# Antibody recognition of ribosomal silencing factor RsfS

The target is ribosomal silencing factor RsfS from Chloroflexota: MILQPPEIARLVTEIASDKQAIDVVVLDVHASCSFADYFVVCSGDSERQLNAIWDSILDALKEQGVLPLHKEGPAGSGWLLADFGAVVVHIFAPAEREYYQLEQLWKDAVPVLRIQ

The starting antibody Fv, numbered sequentially along each chain, is: VH: QVQLVQSGAEVKKPGASVKVSCKASGYTLTTPELSWVRQAPGQGIEWMGWIMPYFGQPNYAQKVQGRVTMTTDRSTSTAYMDLRSLRSDDTAVYYCARRVEGTFGSDEETEGTEVWGQGTTVTVSS VL: DVVMTQSPLSLPVTLGQPASISCRSSQSLLLKSGDTMLNWFQQRPGQSPRRLIYKLSNRDSGVPDRFSGSGSGTDFTLKISRVEAEDVGFYYCMQDFNLPYTFGGGTKVEIK

Modelled complex:
Amino acid sequence: MILQPPEIARLVTEIASDKQAIDVVVLDVHASCSFADYFVVCSGDSERQLNAIWDSILDALKEQGVLPLHKEGPAGSGWLLADFGAVVVHIFAPAEREYYQLEQLWKDAVPVLRIQ
Amino acid sequence: QVQLVQSGAEVKKPGASVKVSCKASGYTLTTPELSWVRQAPGQGIEWMGWIMPYFGQPNYAQKVQGRVTMTTDRSTSTAYMDLRSLRSDDTAVYYCARRVEGTFGSDEETEGTEVWGQGTTVTVSS
Amino acid sequence: DVVMTQSPLSLPVTLGQPASISCRSSQSLLLKSGDTMLNWFQQRPGQSPRRLIYKLSNRDSGVPDRFSGSGSGTDFTLKISRVEAEDVGFYYCMQDFNLPYTFGGGTKVEIK
């Protein structure tokens, strides 16, 4: 069974929320992004929490046969990125989230889900 | 050892274009952002913009908006800054810099590290 | 644009003595996260700029502990506890709070 992009985004959101990620947002980027349909953006308060969110997402998607095309880090930088093709996951420290403002770089992006 | 190596000096006439390269070695040019700045002779430092290499998404200073294009080639780990419609006041040393901000308590080499290229002198004279 | 104003423009110093450079921003540089987005750069003669301090008070890798940054709101200070000959050059504050990122006009540190 193959997960579709919205199902991947929802699963990622559930896992991030279970790991107490802060301000989990799903952005629909279809209109303005050529390489992805959704960004899932969330924050954590420590390097350990960023790694915990990261590992849980990778493990859960691997169980569903979904492997990342690309991964970027490390958690010490305050920004972890996992590229699952149509869904790209961003896990930030709060300062880096505010600094990079990914939500504003794709001007037509639409928040379709938010969990505080 | 992380390094940014820039292309050599250029002399241009007003109205021409210049393309400065910045090759990363010792790491892959992906994240975080890569910045471009310039410094006119005897003057301070002016930020021109940045690009996120993985996304290819630039953000330009308003002063150069419309005349600058920043790109990356991930296969060669090289960033480019193309400045068009050159004027005499574009004469400067141009630098690329990799900016890394660390938030969490690791003092590892990648935390709180910023790497600069050696600079590329561009002279615009009639 | 956020305006960054440095003082003094020229700072003659005596080896082994403290030195202090001031920087003022036209608006607060404080993020909601609690970080202050104020940086200090050093440019020795003939060299590329080198970041000394980021996020107000964090020393960059390899920066001697005689350099310290402090401040609040819109007023910031770079201190050198004991000036050494190698500290000669230009110093710039820089904000990366709002685009475009902007630098102060610079302070020339020279041995008197």

All structures here are modeled, and every binding effect is a prediction drawn from them, not a measurement.

## The heavy CDR-H2 loop and the light-chain rim

The first mutant combines heavy Q57V with light K32S. Heavy Gln57 grazes target Leu105 and Trp106, while light Lys32 rests against target Glu98 and shares a backbone hydrogen bond with it. Once both changes are made, the binder is predicted to grip more loosely than the parent sequence, the best design so far. No reliable pose emerges. Losing a positive charge beside a glutamate may matter, but neither change is tested alone.

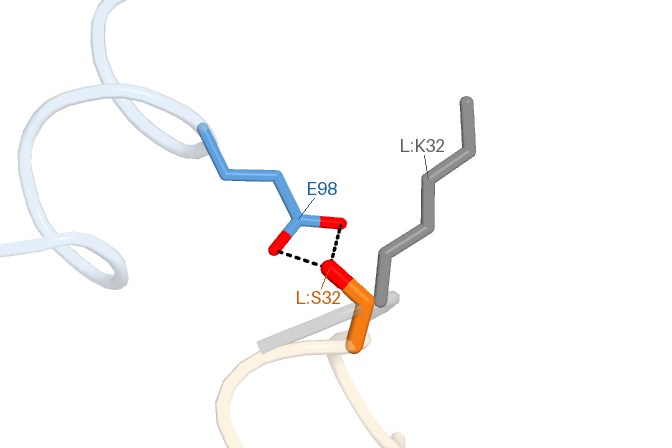
Light K32S is shown by target Glu98, with the old side chain gray, the new one orange and target residues blue. Throughout, dashed lines are the polar contacts of just the one model drawn; some don't hold up in repeat predictions, and the text doesn't count them.

Next come heavy F55Y and light Y101F. Heavy Phe55 lies against target Phe35, Leu81, His90 and Trp106, and light Tyr101 against target Tyr99. Predicted binding is better than that of the parent sequence, and both changes carry forward. Heavy Tyr55 trades target Leu81 for Phe39 and hydrogen-bonds to His90, while light Phe101 keeps its partner. This comparison cannot divide the credit.

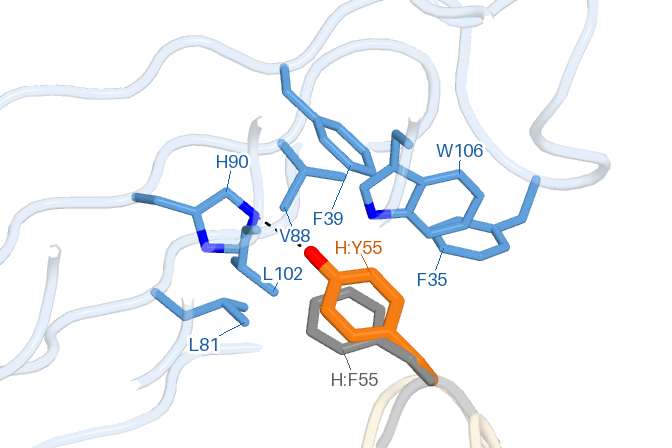
Heavy F55Y is shown among target Phe35, Phe39, Leu81, His90 and Trp106.

Heavy Y55F then removes the hydroxyl that bonds to target His90. Owing to this reversion, the modeled complex strengthens, and the mutant becomes the parent sequence. The ring now also reaches target Trp79 and Leu102, suggesting that this greasy pocket values nonpolar packing above a hydrogen bond. The earlier gain therefore points to light Y101F, though its contacts do not explain why.

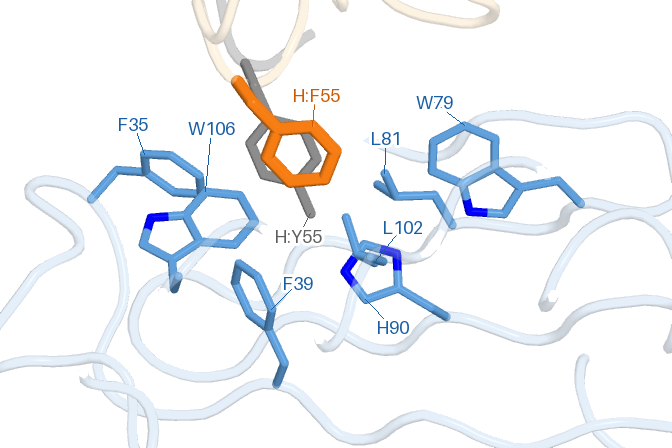
Heavy Y55F is shown among target Phe35, Phe39, Trp79, His90, Leu102 and Trp106.

## The CDR-H1 and CDR-H3 contacts

The next mutant carries heavy T30S/P32G/F104W and light L31F. Heavy Thr30 touches target His70 and bonds to Glu72, and heavy Pro32 skims target Tyr100. Heavy Phe104 covers target Asp45, Ser46, Glu47, Leu50 and Ala93, while light Leu31 meets target Ala95 and Glu98. Once these changes are made, the binder is expected to grip more tightly, and all are kept. Heavy Trp104 retains that patch and hydrogen-bonds to the target Ala75 backbone, light Phe31 adds target Tyr99, and heavy Ser30 preserves its bond. The larger rings plausibly bury more surface, although no change is isolated.

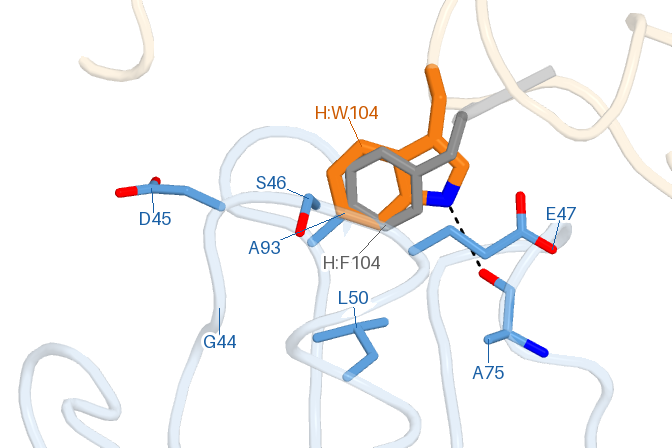
Heavy F104W is shown near target Asp45, Ser46, Glu47, Leu50, Ala75 and Ala93.

In heavy T28R/E101M, the original threonine hardly reaches target Glu72, and the glutamate lies against target Gly76. Computed binding is on par with that of the parent sequence, which stays. Heavy Arg28 forms a salt bridge with target Glu72, and heavy Met101 meets target Glu96 and Tyr99. The cost of shedding water may offset these contacts.

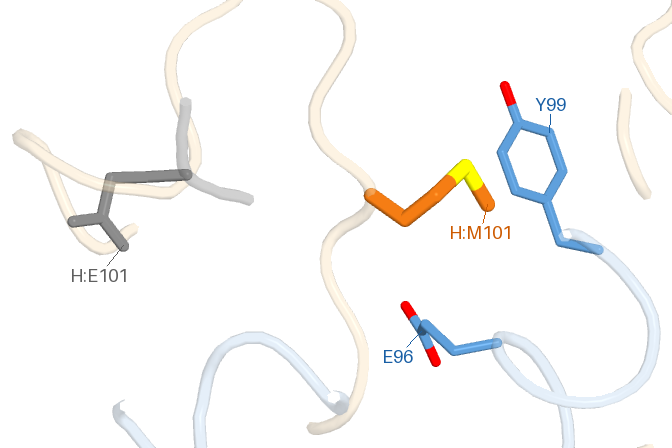
Heavy E101M is shown by target Glu96 and Tyr99, with the old binder laid onto the new pose.

Heavy T31S/T103S removes a methyl group at each site. Heavy Thr31 touches target Glu72, Trp79 and Leu81; heavy Thr103 touches target Ser77, Gly78 and Ala93 and bonds to Gly76 and Glu96. With these changes, the modeled complex holds about as before, and the parent sequence remains. Heavy Ser31 hydrogen-bonds to target Glu72 and heavy Ser103 to target Glu47, perhaps compensating for lost packing.

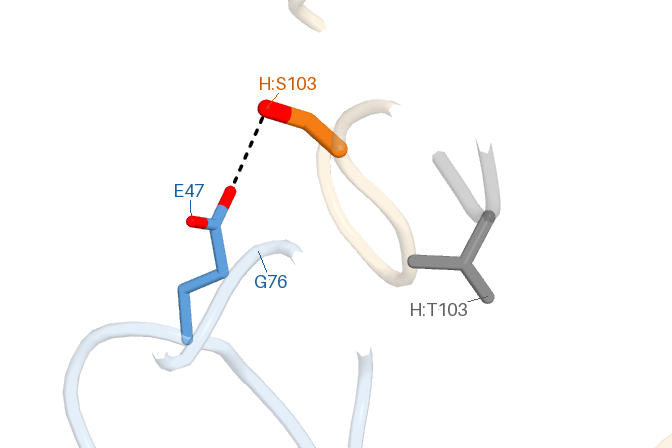
Heavy T103S is shown by target Glu47 and Gly76, with the old binder laid onto the new pose.

Heavy T31K/E33D replaces the same Thr31, along with a glutamate that hydrogen-bonds to target Tyr99 and Tyr100. Once it is made, the binder is predicted to grip more tightly, and both changes are adopted. Heavy Lys31 stretches along target Glu72, Gly73 and Trp79, with a backbone bond to Glu72 and another hydrogen bond to Ser77. Heavy Asp33 keeps both tyrosine bonds. Lysine's reach and charge may suit this site, but the changes are only tested together.

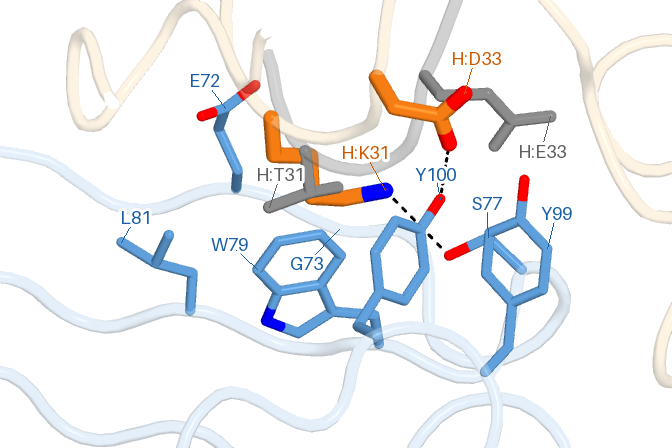
Heavy T31K/E33D is shown with target Glu72, Gly73, Ser77, Trp79, Tyr99 and Tyr100.

## The aromatic pocket and the surrounding loops

Heavy G32T/Y54M/F55L comes with light F31Y. Heavy Gly32 skims target Trp79 and Tyr100, and heavy Phe55 fills its pocket. Heavy Tyr54 touches target Phe35, His70 and Leu81 and bonds to Asp83, while light Phe31 covers target Ala95, Glu98 and Tyr99. Predicted binding is worse than that of the parent sequence, so the mutant is dropped. Heavy Met54 loses the hydrogen bond, and heavy Leu55 loses target Phe35, Phe39 and Trp106. These losses probably outweigh a new bond from light Tyr31 to the target Tyr99 backbone.

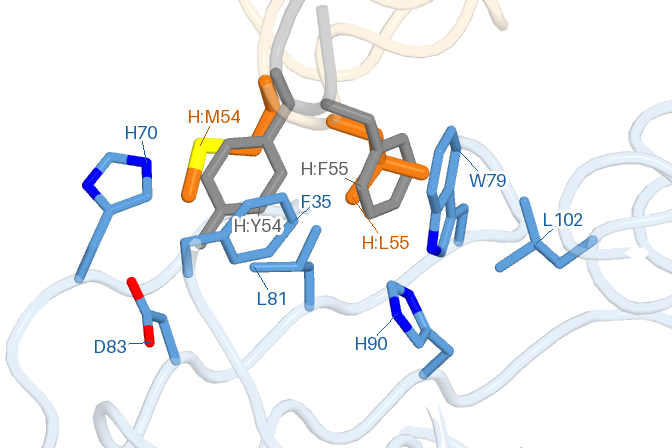
Heavy Y54M/F55L is shown among target Phe35, His70, Trp79, Leu81, Asp83, His90 and Leu102.

Light S33A alters a serine that rests on target Pro94 and Ala95 and shares a backbone bond with Glu98. Owing to this change, the modeled complex weakens, and serine stays. Alanine keeps those contacts, so they do not explain the result. Heavy Thr103 loses its bond to target Ser77 and its packing on Glu96, hinting at an indirect effect.

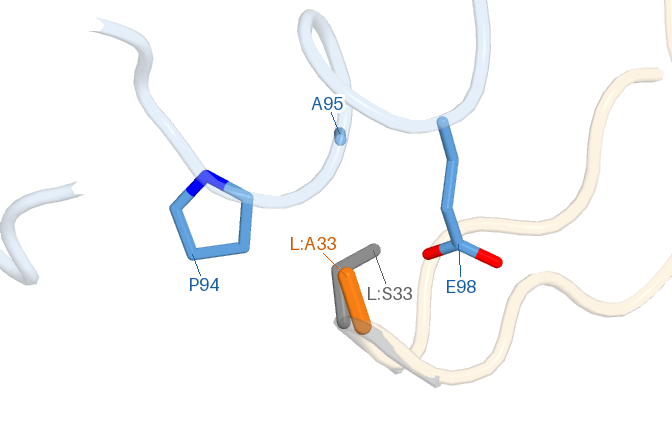
Light S33A is shown beside target Pro94, Ala95 and Glu98.

Another mutant joins heavy R99Y/G105Y to light K32M/D35S. Heavy Arg99 hydrogen-bonds to target Tyr99, and heavy Gly105 grazes target Gly76. Light Lys32 holds target Glu98, and light Asp35 touches target Ala95. Once these changes are made, the binder is expected to grip far more loosely, and none is kept. The model yields no trustworthy pose. Crowding by the new tyrosines or loss of the positive charges could be responsible.

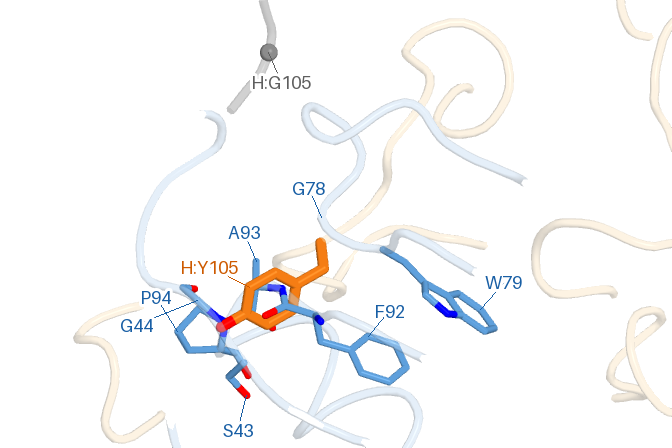
Heavy G105Y is laid onto the earlier design's pose, near target Gly44, Gly78, Trp79, Phe92 and Ala93.

Heavy Q57A shortens the glutamine that brushes target Leu105 and Trp106. Computed binding matches that of the parent sequence, which is retained. Alanine settles against target Leu105, and the position appears to contribute little in this setting.

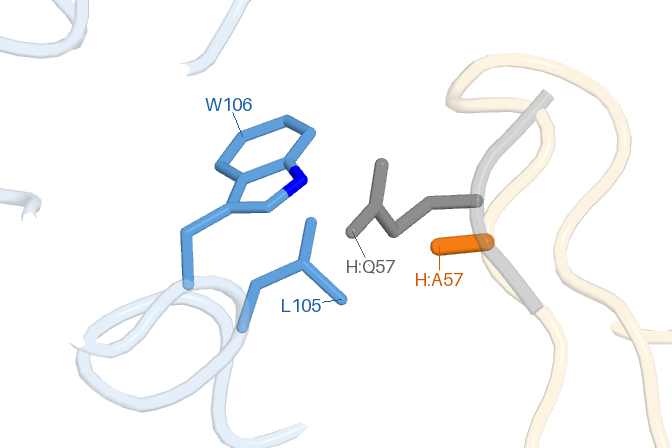
Heavy Q57A is shown beside target Leu105 and Trp106.

Heavy T103I/G105N/T110Y is paired with light F101L. Heavy Thr103 bonds to target Ser77 and Glu96, heavy Gly105 skims target Gly76, and heavy Thr110 touches target Gly76 and Ser77. Light Phe101 leans on target Tyr99. With these changes, the modeled complex is about as stable as before, and the parent sequence stands. Heavy Ile103 forms a backbone bond with target Gly76, and heavy Tyr110 adds target Pro74. Heavy Asn105 and light Leu101 make no lasting contact, so gains and losses may cancel.

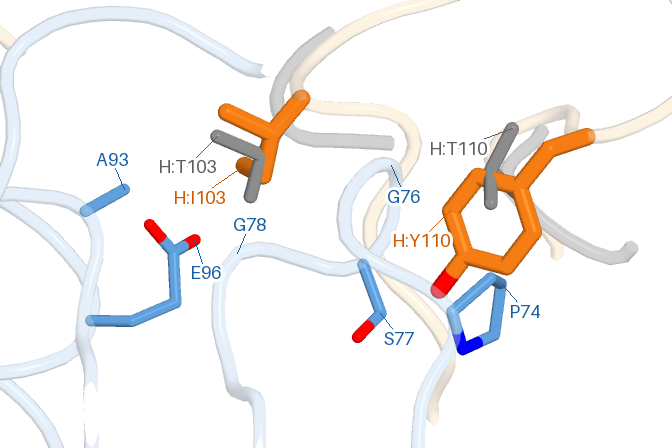
Heavy T103I/T110Y is shown with target Pro74, Gly76, Ser77 and Glu96.

## The Asp83 and Tyr99 patches of the target

Heavy S30R/Y54H/R99K with light D96S alters residues that hydrogen-bond to target Glu72, Asp83 and Tyr99, respectively, plus a light-chain aspartate lying against target Tyr99. Once these changes are made, the binder is predicted to grip more loosely, and they are discarded. Heavy His54 keeps target His70 and Leu81 but loses Phe35 and Asp83, and the other new residues scarcely reach the target. The lost hydrogen bonds are a likely shared cause.

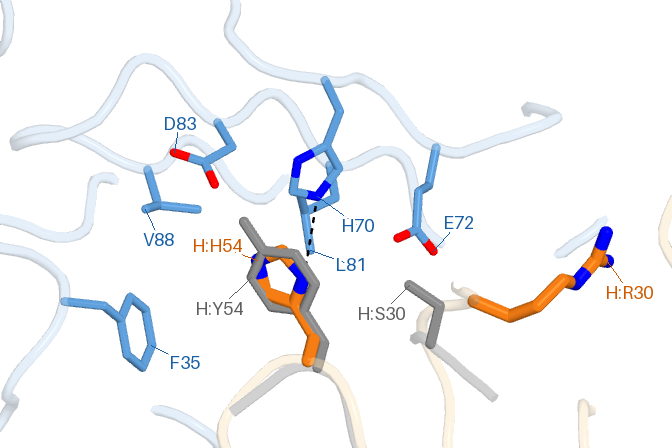
Heavy S30R/Y54H is shown near target Phe35, His70, Glu72, Leu81 and Asp83.

Heavy M52P/Y54R is combined with light K32R/D96S. Heavy Met52 touches target Tyr100, Leu102 and Leu105, and heavy Tyr54 bonds to target Asp83. Light Lys32 and light Asp96 rest on target Glu98 and Tyr99, respectively. Expected binding is worse than that of the parent sequence, which stays. Heavy Pro52 loses both leucines, heavy Arg54 swings toward target Gly73 and Trp79, and both light-chain positions lose packing. Heavy Ser30 and heavy Lys31 also release target Glu72, suggesting that the disturbance spreads between loops.

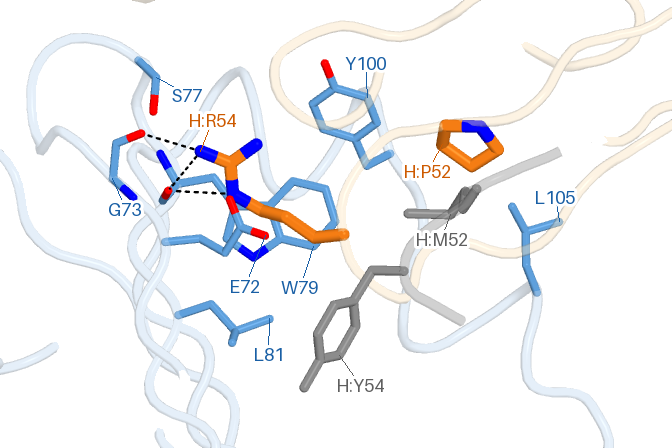
Heavy M52P/Y54R is shown among target Glu72, Gly73, Trp79, Leu81, Tyr100 and Leu105.

Heavy M52L/S106L with light D35V/F97Y revisits heavy Met52 and its nonpolar patch. Heavy Ser106 bonds to target Glu47, light Asp35 touches target Ala95, and light Phe97 grazes target Gln101. Owing to these changes, the modeled complex strengthens, and all are kept. Heavy Leu52 retains target Tyr100 and Leu105, heavy Leu106 lies on target Gly76 and Ser77, and light Val35 stays on target Ala95. Light Tyr97 makes no stable contact, while light Ser33 gains a hydrogen bond to target Glu98. Added nonpolar packing and one less negative charge near an acidic surface may both help.

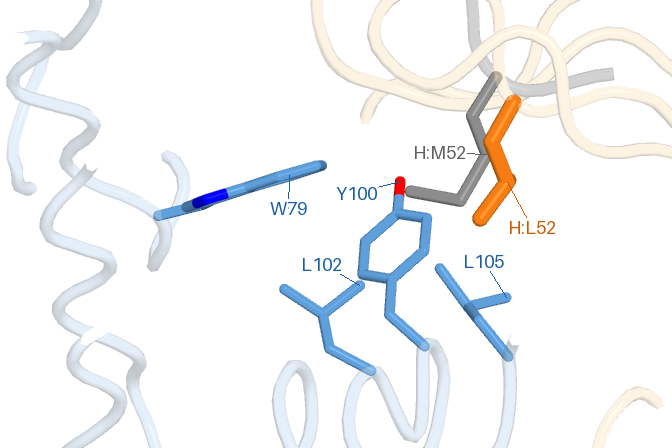
Heavy M52L is shown beside target Trp79, Tyr100, Leu102 and Leu105.

## What RsfS asks of a binder

This last mutant is the best overall, with a confidently modeled interface and far better predicted binding than the starting design: VH: QVQLVQSGAEVKKPGASVKVSCKASGYTLSKGDLSWVRQAPGQGIEWMGWILPYFGQPNYAQKVQGRVTMTTDRSTSTAYMDLRSLRSDDTAVYYCARRVEGTWGLDEETEGTEVWGQGTTVTVSS VL: DVVMTQSPLSLPVTLGQPASISCRSSQSLLFKSGVTMLNWFQQRPGQSPRRLIYKLSNRDSGVPDRFSGSGSGTDFTLKISRVEAEDVGFYYCMQDYNLPFTFGGGTKVEIK

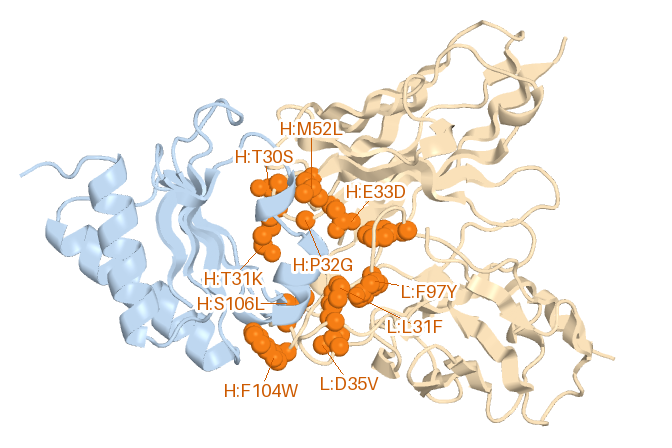
The final complex shows the target in pale blue, the binder in pale orange and side chains that differ from the start as orange spheres.

The predictions favor phenylalanine at heavy 55, in the pocket around target Phe39, His90 and Trp106, and tyrosine at heavy 54, bonded to target Asp83. The best design also places tryptophan at heavy 104 against target Asp45 through Glu47, and leucines at heavy 52 and 106. Target Tyr99 is surrounded by phenylalanines at light 31 and 101 and hydrogen-bonded by heavy Asp33 and heavy Arg99. At the acidic edges, the models favor heavy Ser30 and heavy Lys31 by target Glu72, and light Lys32 and light Ser33 by target Glu98.

They argue against tyrosine at heavy 55 and alanine at light 33. Every mutant replacing heavy Tyr54, heavy Arg99, light Lys32 or light Asp96 is also predicted to bind less well, though always alongside other changes. An added salt bridge or hydrogen bond does not ensure a predicted gain, especially when it displaces close packing.